# Side-chain replacements in a minibinder against a Gcn5 family acetyltransferase

The target is a bacterial acetyltransferase of the Gcn5 family, whose members transfer acetyl groups from acetyl-CoA. Its binding site combines an accessible strand, hydrophobic patches and several arginines on the surrounding helices and loops.

Target sequence: MNIEFRELGTVEISDLVELMNNPLVRRHMPLSNDNFGVHECESFLSKKEALWTEYGYGPWAFFIDDEFAGWGGLQSEDGYPDLALVLHPNHWGIGNILYKEIVQRAFGAMKLKAISALLPVTRKSANSLLRLGFRQHGTVTLENKQFNRYLLEKPAYSRNSKN

Starting minibinder, 85 residues: MLVFEERDFEVESGKGVTYTFYVDFFDDTVDYDSDDEEDEDEEEVEELAEEATRMLRELRRVLSGYEGRIAIAEAIKAYFKEKLQ

Co-folded model of the target and the binder:
Amino acid sequence: MNIEFRELGTVEISDLVELMNNPLVRRHMPLSNDNFGVHECESFLSKKEALWTEYGYGPWAFFIDDEFAGWGGLQSEDGYPDLALVLHPNHWGIGNILYKEIVQRAFGAMKLKAISALLPVTRKSANSLLRLGFRQHGTVTLENKQFNRYLLEKPAYSRNSKN
Amino acid sequence: MLVFEERDFEVESGKGVTYTFYVDFFDDTVDYDSDDEEDEDEEEVEELAEEATRMLRELRRVLSGYEGRIAIAEAIKAYFKEKLQ
Repeated sequence: MNIEFRELGTVEISDLVELMNNPLVRRHMPLSNDNFGVHECESFLSKKEALWTEYGYGPWAFFIDDEFAGWGGLQSEDGYPDLALVLHPNHWGIGNILYKEIVQRAFGAMKLKAISALLPVTRKSANSLLRLGFRQHGTVTLENKQFNRYLLEKPAYSRNSKN
Repeated sequence: MLVFEERDFEVESGKGVTYTFYVDFFDDTVDYDSDDEEDEDEEEVEELAEEATRMLRELRRVLSGYEGRIAIAEAIKAYFKEKLQ
């Protein structure tokens, strides 16, 4: 299995449309209420490209054996690089591998001090994030919906590699 | 925004407690929420969730792809329906 992080601009629009309108994906996206057509996907790509220019971080497209599998990385939210990870259901089960690479890039070459993840307040269980070392840190309101914010600080992954 | 790699379902126990179970394919773990804060069977349900987690990990070794994950989630749902009736 070959996993690649590519620029979002390399994604075929039809593949992105199919992913963003997949019912299994949409049920986990509390801010999305409308279908994503070609225009919406082009706007999405443009906005995500602007993150790279403004912050020096952003999301990638994930490819597995040359097949588009999803997108993810970091997005600026309320002063933190916020974790995004959206996989097509056909590629579920590899999210942990992608997550580890994202975090390695975030705390490594990008020199970020912390990353965040947002869960809707309606989601009671945060056990996955807690097991990864995230801790709850306030709330955020986005598009009139409330989210619990979780932070992962760089020391949670720091090890003394010289010993 | 995270999209969890999971399938979820509800099971109502014989005592009328509704549980939401999450079969999480991100780290191969089964978690749950209860609609009753005073649920006295919590220790029993947690033990069932631990057994379901072991089932998930064994089945992931032999079932793959989207259809495999559907089959796993349905098997785990059936397990909880039997144990909590």

The binder's N-terminal loop forms backbone hydrogen bonds with target Leu83 and Leu85, while its acidic residues pair with target Arg27, Arg123 and Arg131. Each mutant is compared with the parent sequence, meaning the best design up to that point. All structures and binding effects here come from computation, not experiment.

## Phe4Leu + Thr29Ser

Phe4Leu + Thr29Ser is predicted to leave binding about the same. In the binder's N-terminal loop, Phe4 lies against target Leu119 and Arg123; leucine keeps Arg123 and trades Leu119 for His28. On the third strand, serine lacks threonine's methyl group and only grazes target Arg131. These smaller side chains seem tolerated together, but the parent sequence stays.

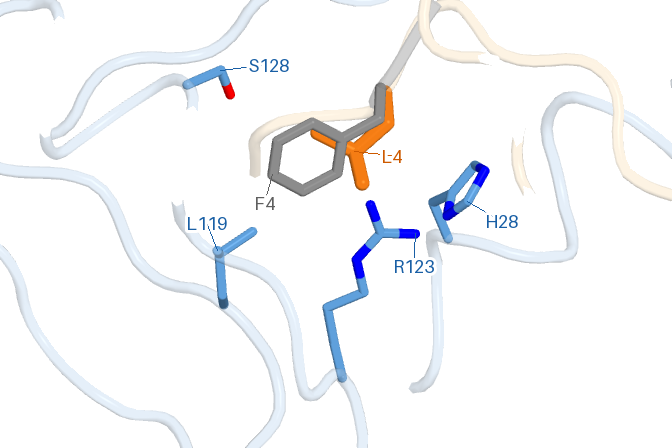
Phe4Leu, with the old side chain in gray, the new one in orange, and target His28, Leu119, Arg123 and Ser128 in blue. The close-ups each come from a single predicted structure, whose polar contacts are dashed; the discussion ignores those that don't recur across predictions.

## Met1Tyr + Glu5Ser

The mutant Met1Tyr + Glu5Ser is predicted to impair binding and is set aside. In the parent sequence, Met1 pairs with the target strand, and Glu5 hydrogen-bonds to the backbone of target Gly93 and Gly95. The mutant cannot be placed reliably, so its contacts are unknown. A rigid ring may fit poorly where methionine can flex, or serine may be too short to reach the glycines.

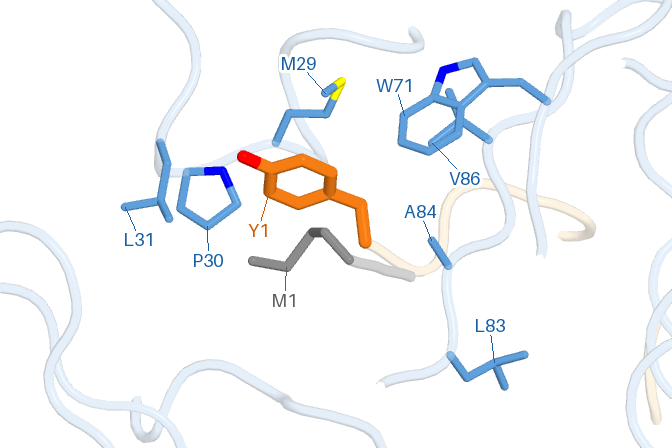
Met1Tyr among target Met29, Leu31, Trp71, Leu83 and Val86.

## Asp27Ala + Asp31Thr

Predicted binding suffers with Asp27Ala + Asp31Thr, so the parent sequence is retained. Binder Asp27, in a loop, and Asp31, on the third strand, both form salt bridges with target Arg131. Removing both charges plausibly leaves that arginine without its partners, although the mutant's position is too uncertain to confirm this.

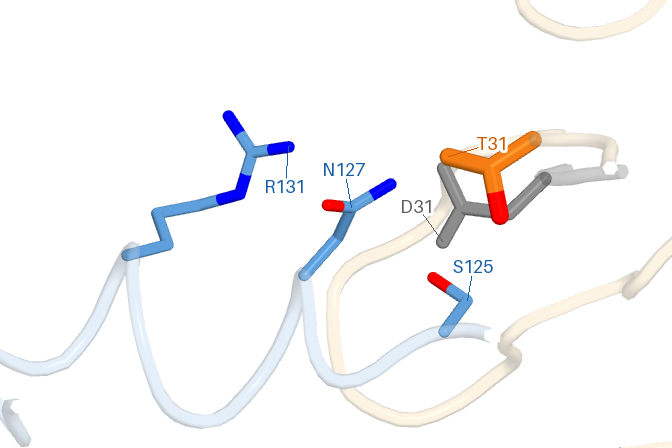
Asp31Thr beside target Ser125, Asn127 and Arg131.

## Thr29Phe + Tyr66Leu

Thr29Phe + Tyr66Leu is predicted to improve binding greatly, and this mutant becomes the parent sequence. Binder position 29 still meets target Arg131, but now offers an aromatic ring, a broad surface well suited to arginine. On the second helix, Leu66 keeps tyrosine's contacts with target Leu24 and Pro89 and gives up polar Asn90.

Elsewhere, binder Tyr22 gains contact with target Ser125, and binder Asp24 forms a salt bridge with Arg131. Either replacement, or both, could account for the gain.

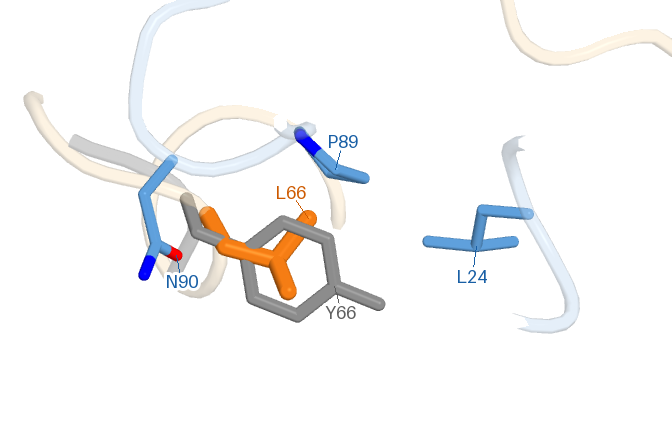
Tyr66Leu next to target Leu24, Pro89 and Asn90.

## Phe25Lys + Arg69Gly

Combining Phe25Lys + Arg69Gly is predicted to impair binding severely, and neither is kept. Binder Arg69, on the second helix, rests on target Trp92 and hydrogen-bonds to the backbone of Pro89, Asn90 and Trp92. Glycine removes that side chain and may loosen the helix. Binder Phe25 only brushes the target, though a charge there could disturb the binder's own packing. No dependable model of the complex emerges to test these ideas.

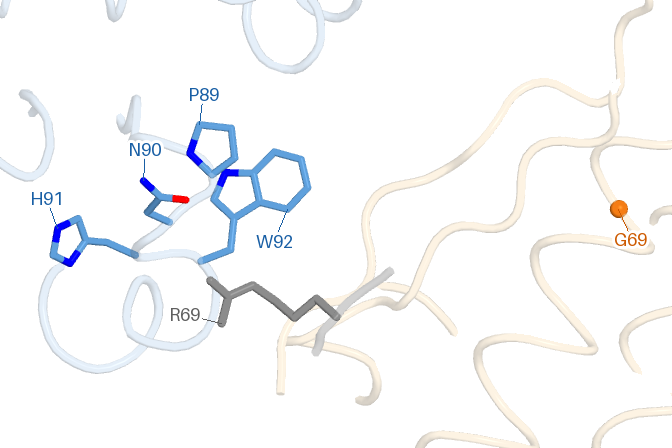
Arg69Gly, with the mutant overlaid on the earlier design's pose, near target Pro89, Asn90, His91 and Trp92.

## Phe4Leu + Leu66Tyr

With Phe4Leu + Leu66Tyr, binding is predicted to weaken, and the parent sequence stands. Binder Leu4 keeps target Arg123 but loses His28 and Leu119, while Tyr66 regains target Asn90. Since Phe4Leu was tolerated in an earlier pair, suspicion falls on tyrosine: a compact, nonpolar leucine may better suit target Leu24 and Pro89. The backgrounds differ, so this remains an inference.

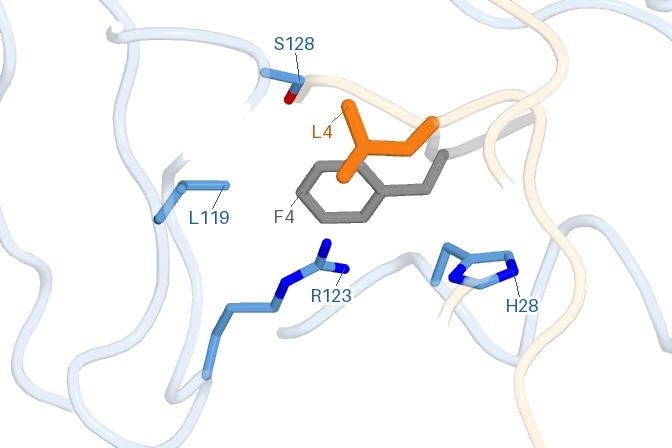
Phe4Leu among target His28, Leu119, Arg123 and Ser128.

## Glu5Asp + Phe29Thr

A large loss of binding is predicted for Glu5Asp + Phe29Thr, which is dropped. Binder Asp5, one methylene shorter than glutamate, keeps its contacts with target Trp92 and Gly93 but loses the hydrogen bond to Gly95. Thr29 still touches target Arg131, with less surface to offer. The result fits a useful role for the ring at position 29, without separating it from the shortened acid.

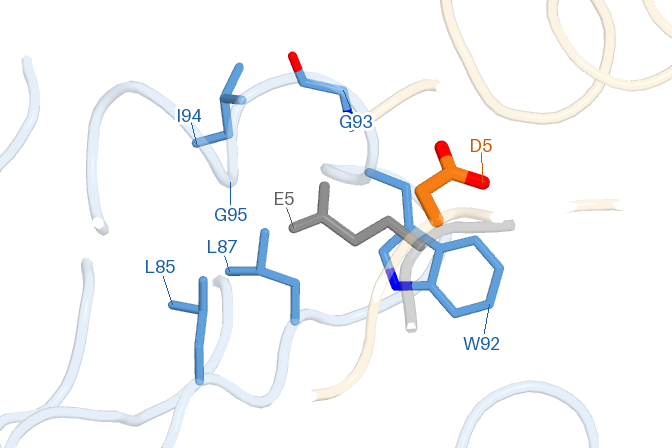
Glu5Asp beside target Leu87, Trp92, Gly93 and Gly95.

## Leu2Gln + Phe4Asn

Leu2Gln + Phe4Asn is predicted to impair binding and is not carried forward. Gln2 loses leucine's packing against target Leu83. Asn4 leaves target Leu119 and Arg123, instead touching Val86 and hydrogen-bonding to Leu87 and Trp92. Binder Met1 also loses its backbone bond to target Leu85, suggesting that the two polar side chains unsettle the strand pairing despite the new hydrogen bonds.

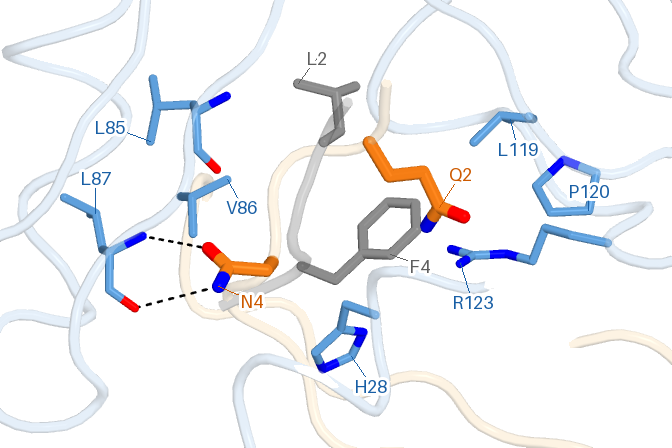
Leu2Gln + Phe4Asn with target His28, Leu85, Val86, Leu87, Leu119 and Arg123.

## Phe4Ala + Asp24Asn

Predicted binding hardly changes with Phe4Ala + Asp24Asn, so the parent sequence remains. Alanine gives up the ring's packing against target His28, Leu119 and Arg123. On the binder's second strand, Asn24 loses the salt bridge to target Arg131. New hydrogen bonds, from the Ala4 backbone to target Trp92 and from binder Asp27 to target Ser128, may compensate.

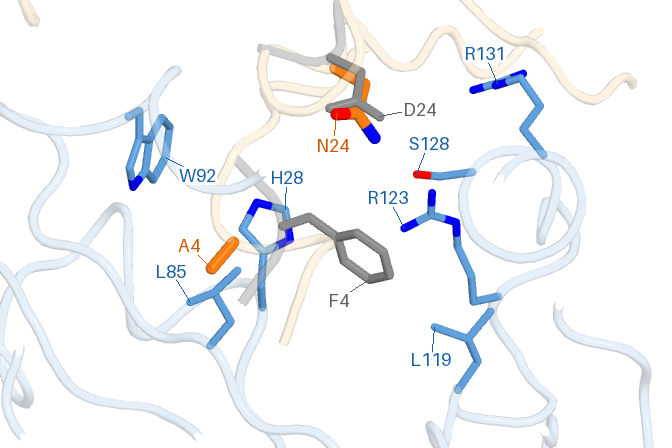
Phe4Ala + Asp24Asn near target His28, Trp92, Arg123, Ser128 and Arg131.

## Arg7Ile + Arg69Lys

Arg7Ile + Arg69Lys is predicted to improve binding, and both replacements enter the parent sequence. Binder position 7 makes only glancing contact before and after. Lys69 preserves the packing and backbone hydrogen bond at target Trp92, but not arginine's bonds to Pro89 and Asn90.

These contacts do not explain the gain. Isoleucine may stabilize the binder's first strand, and shedding a positive charge may help at an arginine-rich site.

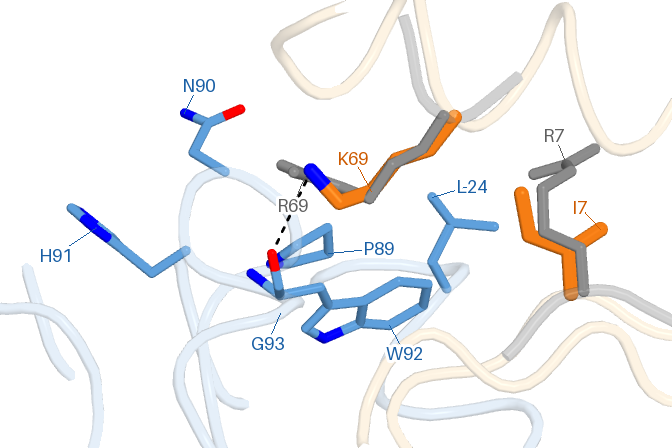
Arg7Ile + Arg69Lys around target Leu24, Pro89, Asn90 and Trp92.

## Met1Ile + Asp33Trp

The mutant Met1Ile + Asp33Trp is predicted to bind much like the parent sequence, which is kept. Binder position 1 moves from target Pro30 to Met29 and Trp71, and its backbone pairing shifts from Leu83 to Leu85. On the third strand, Trp33 still touches target Lys124 but loses aspartate's hydrogen bonds to the backbone of Lys124 and Ser125. Gains and losses may cancel.

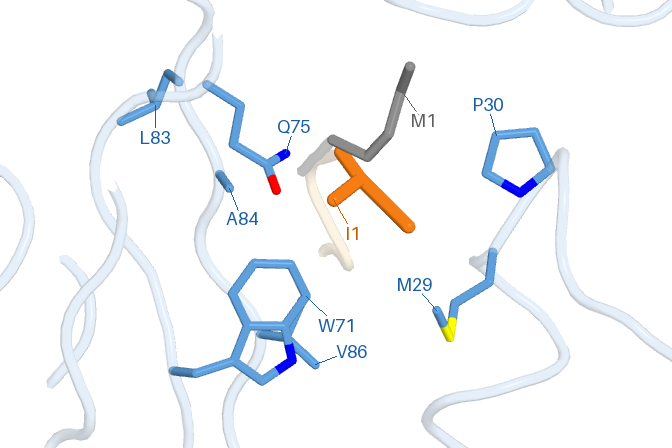
Met1Ile among target Met29, Pro30, Trp71 and Leu83.

## Phe4His + Asp24Asn

Binding is predicted to improve with Phe4His + Asp24Asn, making this mutant the parent sequence. His4 trades target Leu119 for His28 and adds a hydrogen bond to Arg123 while still lying against it. Binder position 24 has little contact in either form.

Asp24Asn brought no net gain alongside Ala4, which points tentatively to histidine, a ring that can both pack and accept a hydrogen bond. Neither replacement is tested alone, however.

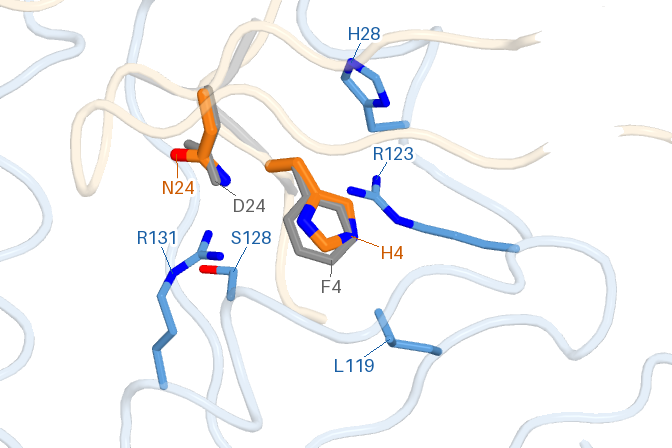
Phe4His + Asp24Asn with target His28, Leu119, Arg123, Ser128 and Arg131.

## Glu6Arg + Arg60Lys

Glu6Arg + Arg60Lys is predicted to impair binding and is discarded. Glu6, on the binder's first strand, forms a salt bridge with target Arg123; arginine puts a positive charge beside that same residue. On the first helix, Lys60 loses only faint contact with target Trp92 and Gly93. Turning attraction into repulsion at position 6 is the likelier cause.

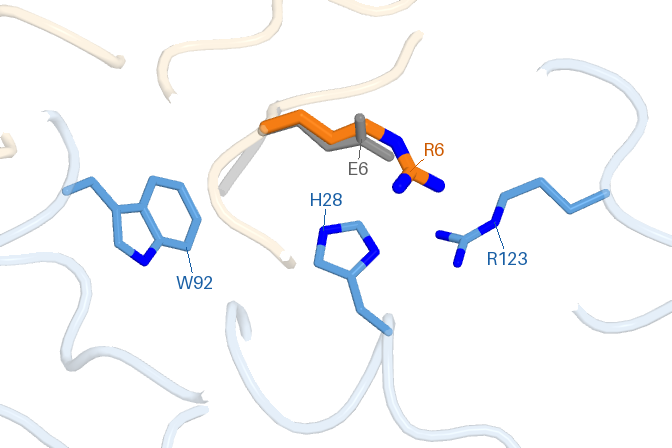
Glu6Arg near target His28, Trp92 and Arg123.

## His4Leu + Glu5Asp

For His4Leu + Glu5Asp, the prediction is weaker binding, leaving the parent sequence in place. Leucine cannot make histidine's hydrogen bond and only skims target His28 and Arg123. Asp5 actually adds a bond to target Gly95, but binder Met1 loses its pairing with target Leu83 and its packing against Trp71 and Val86. The loop as a whole may sit less well.

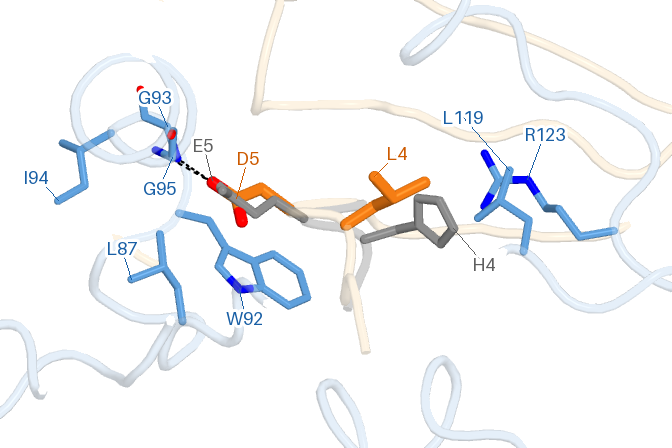
His4Leu + Glu5Asp beside target Trp92, Gly93, Gly95 and Arg123.

## Tyr22Phe + Phe29Ile

Together, Tyr22Phe + Phe29Ile are predicted to impair binding, and neither is adopted. Binder position 22, on the second strand, still meets target Arg123, and position 29 still meets Arg131, so the local contacts offer no clear explanation. The missing hydroxyl or flat ring may matter, as may binder Met1's lost pairing with target Leu85.

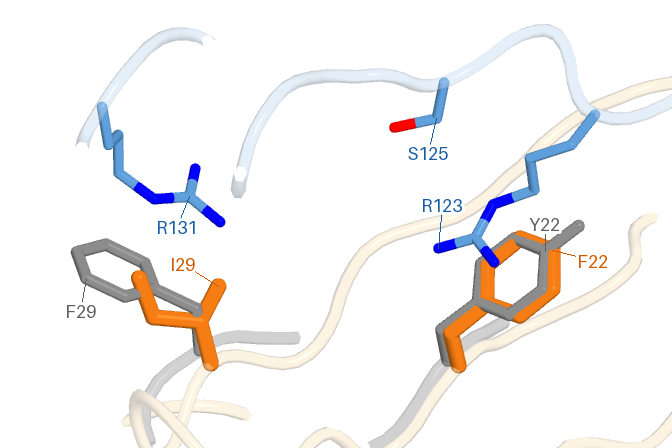
Tyr22Phe + Phe29Ile with target Arg123, Ser125 and Arg131.

## Leu2Phe + Glu5Gln

Leu2Phe + Glu5Gln has little predicted effect on binding, and the parent sequence holds. Phe2 settles against target Leu83 and Leu85, which leucine only grazes, and pairs with the Leu83 backbone. Gln5 touches target Leu87 and Trp92 but loses the hydrogen bond to Gly93. Added packing may offset the lost polar contact.

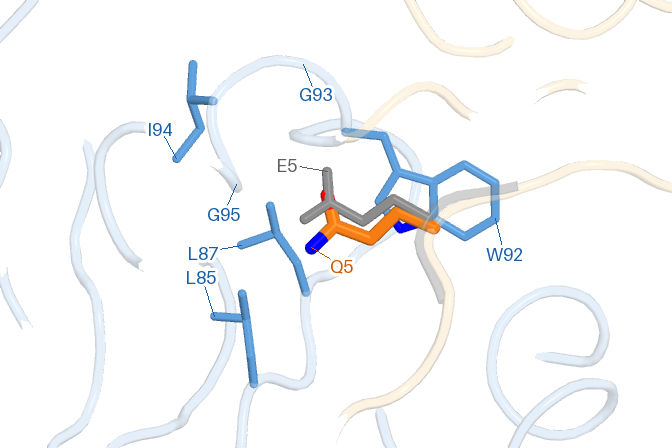
Glu5Gln among target Leu87, Trp92, Gly93 and Gly95.

## The final design and what this target wants

The best design overall carries Phe4His + Arg7Ile + Asp24Asn + Thr29Phe + Tyr66Leu + Arg69Lys and is predicted to bind far better than the start.

Final sequence: MLVHEEIDFEVESGKGVTYTFYVNFFDDFVDYDSDDEEDEDEEEVEELAEEATRMLRELRRVLSGLEGKIAIAEAIKAYFKEKLQ

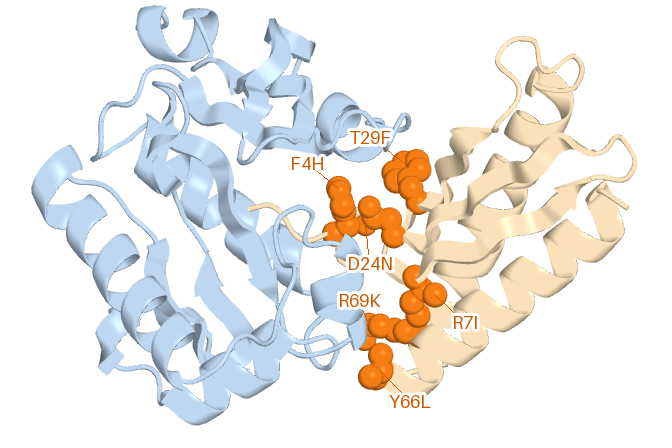
The final complex, with the target in pale blue, the binder in pale orange and side chains that differ from the start as orange spheres.

The predictions favor an N-terminal loop paired with target Leu83 and Leu85, with hydrophobic side chains at binder positions 1 to 3. Position 4 tolerates several residues, with histidine in the best combination. Binder Phe26, never varied, covers a patch including target Tyr99 and Leu132.

Around the target's arginines, the favored design places acids and rings: binder Asp8 at Arg27; His4, Glu6 and Tyr22 at Arg123; and Asp27, Phe29 and Asp31 at Arg131. Its second helix offers nonpolar Leu66 to target Leu24 and Pro89, and a long, basic side chain at position 69 to target Trp92.

Because replacements come in pairs, individual preferences remain inferences. Still, the predictions argue against a positive charge at binder position 6, removing both acids at 27 and 31, losing the ring at 29, shortening position 5, making both 2 and 4 polar, or combining lysine at 25 with glycine at 69.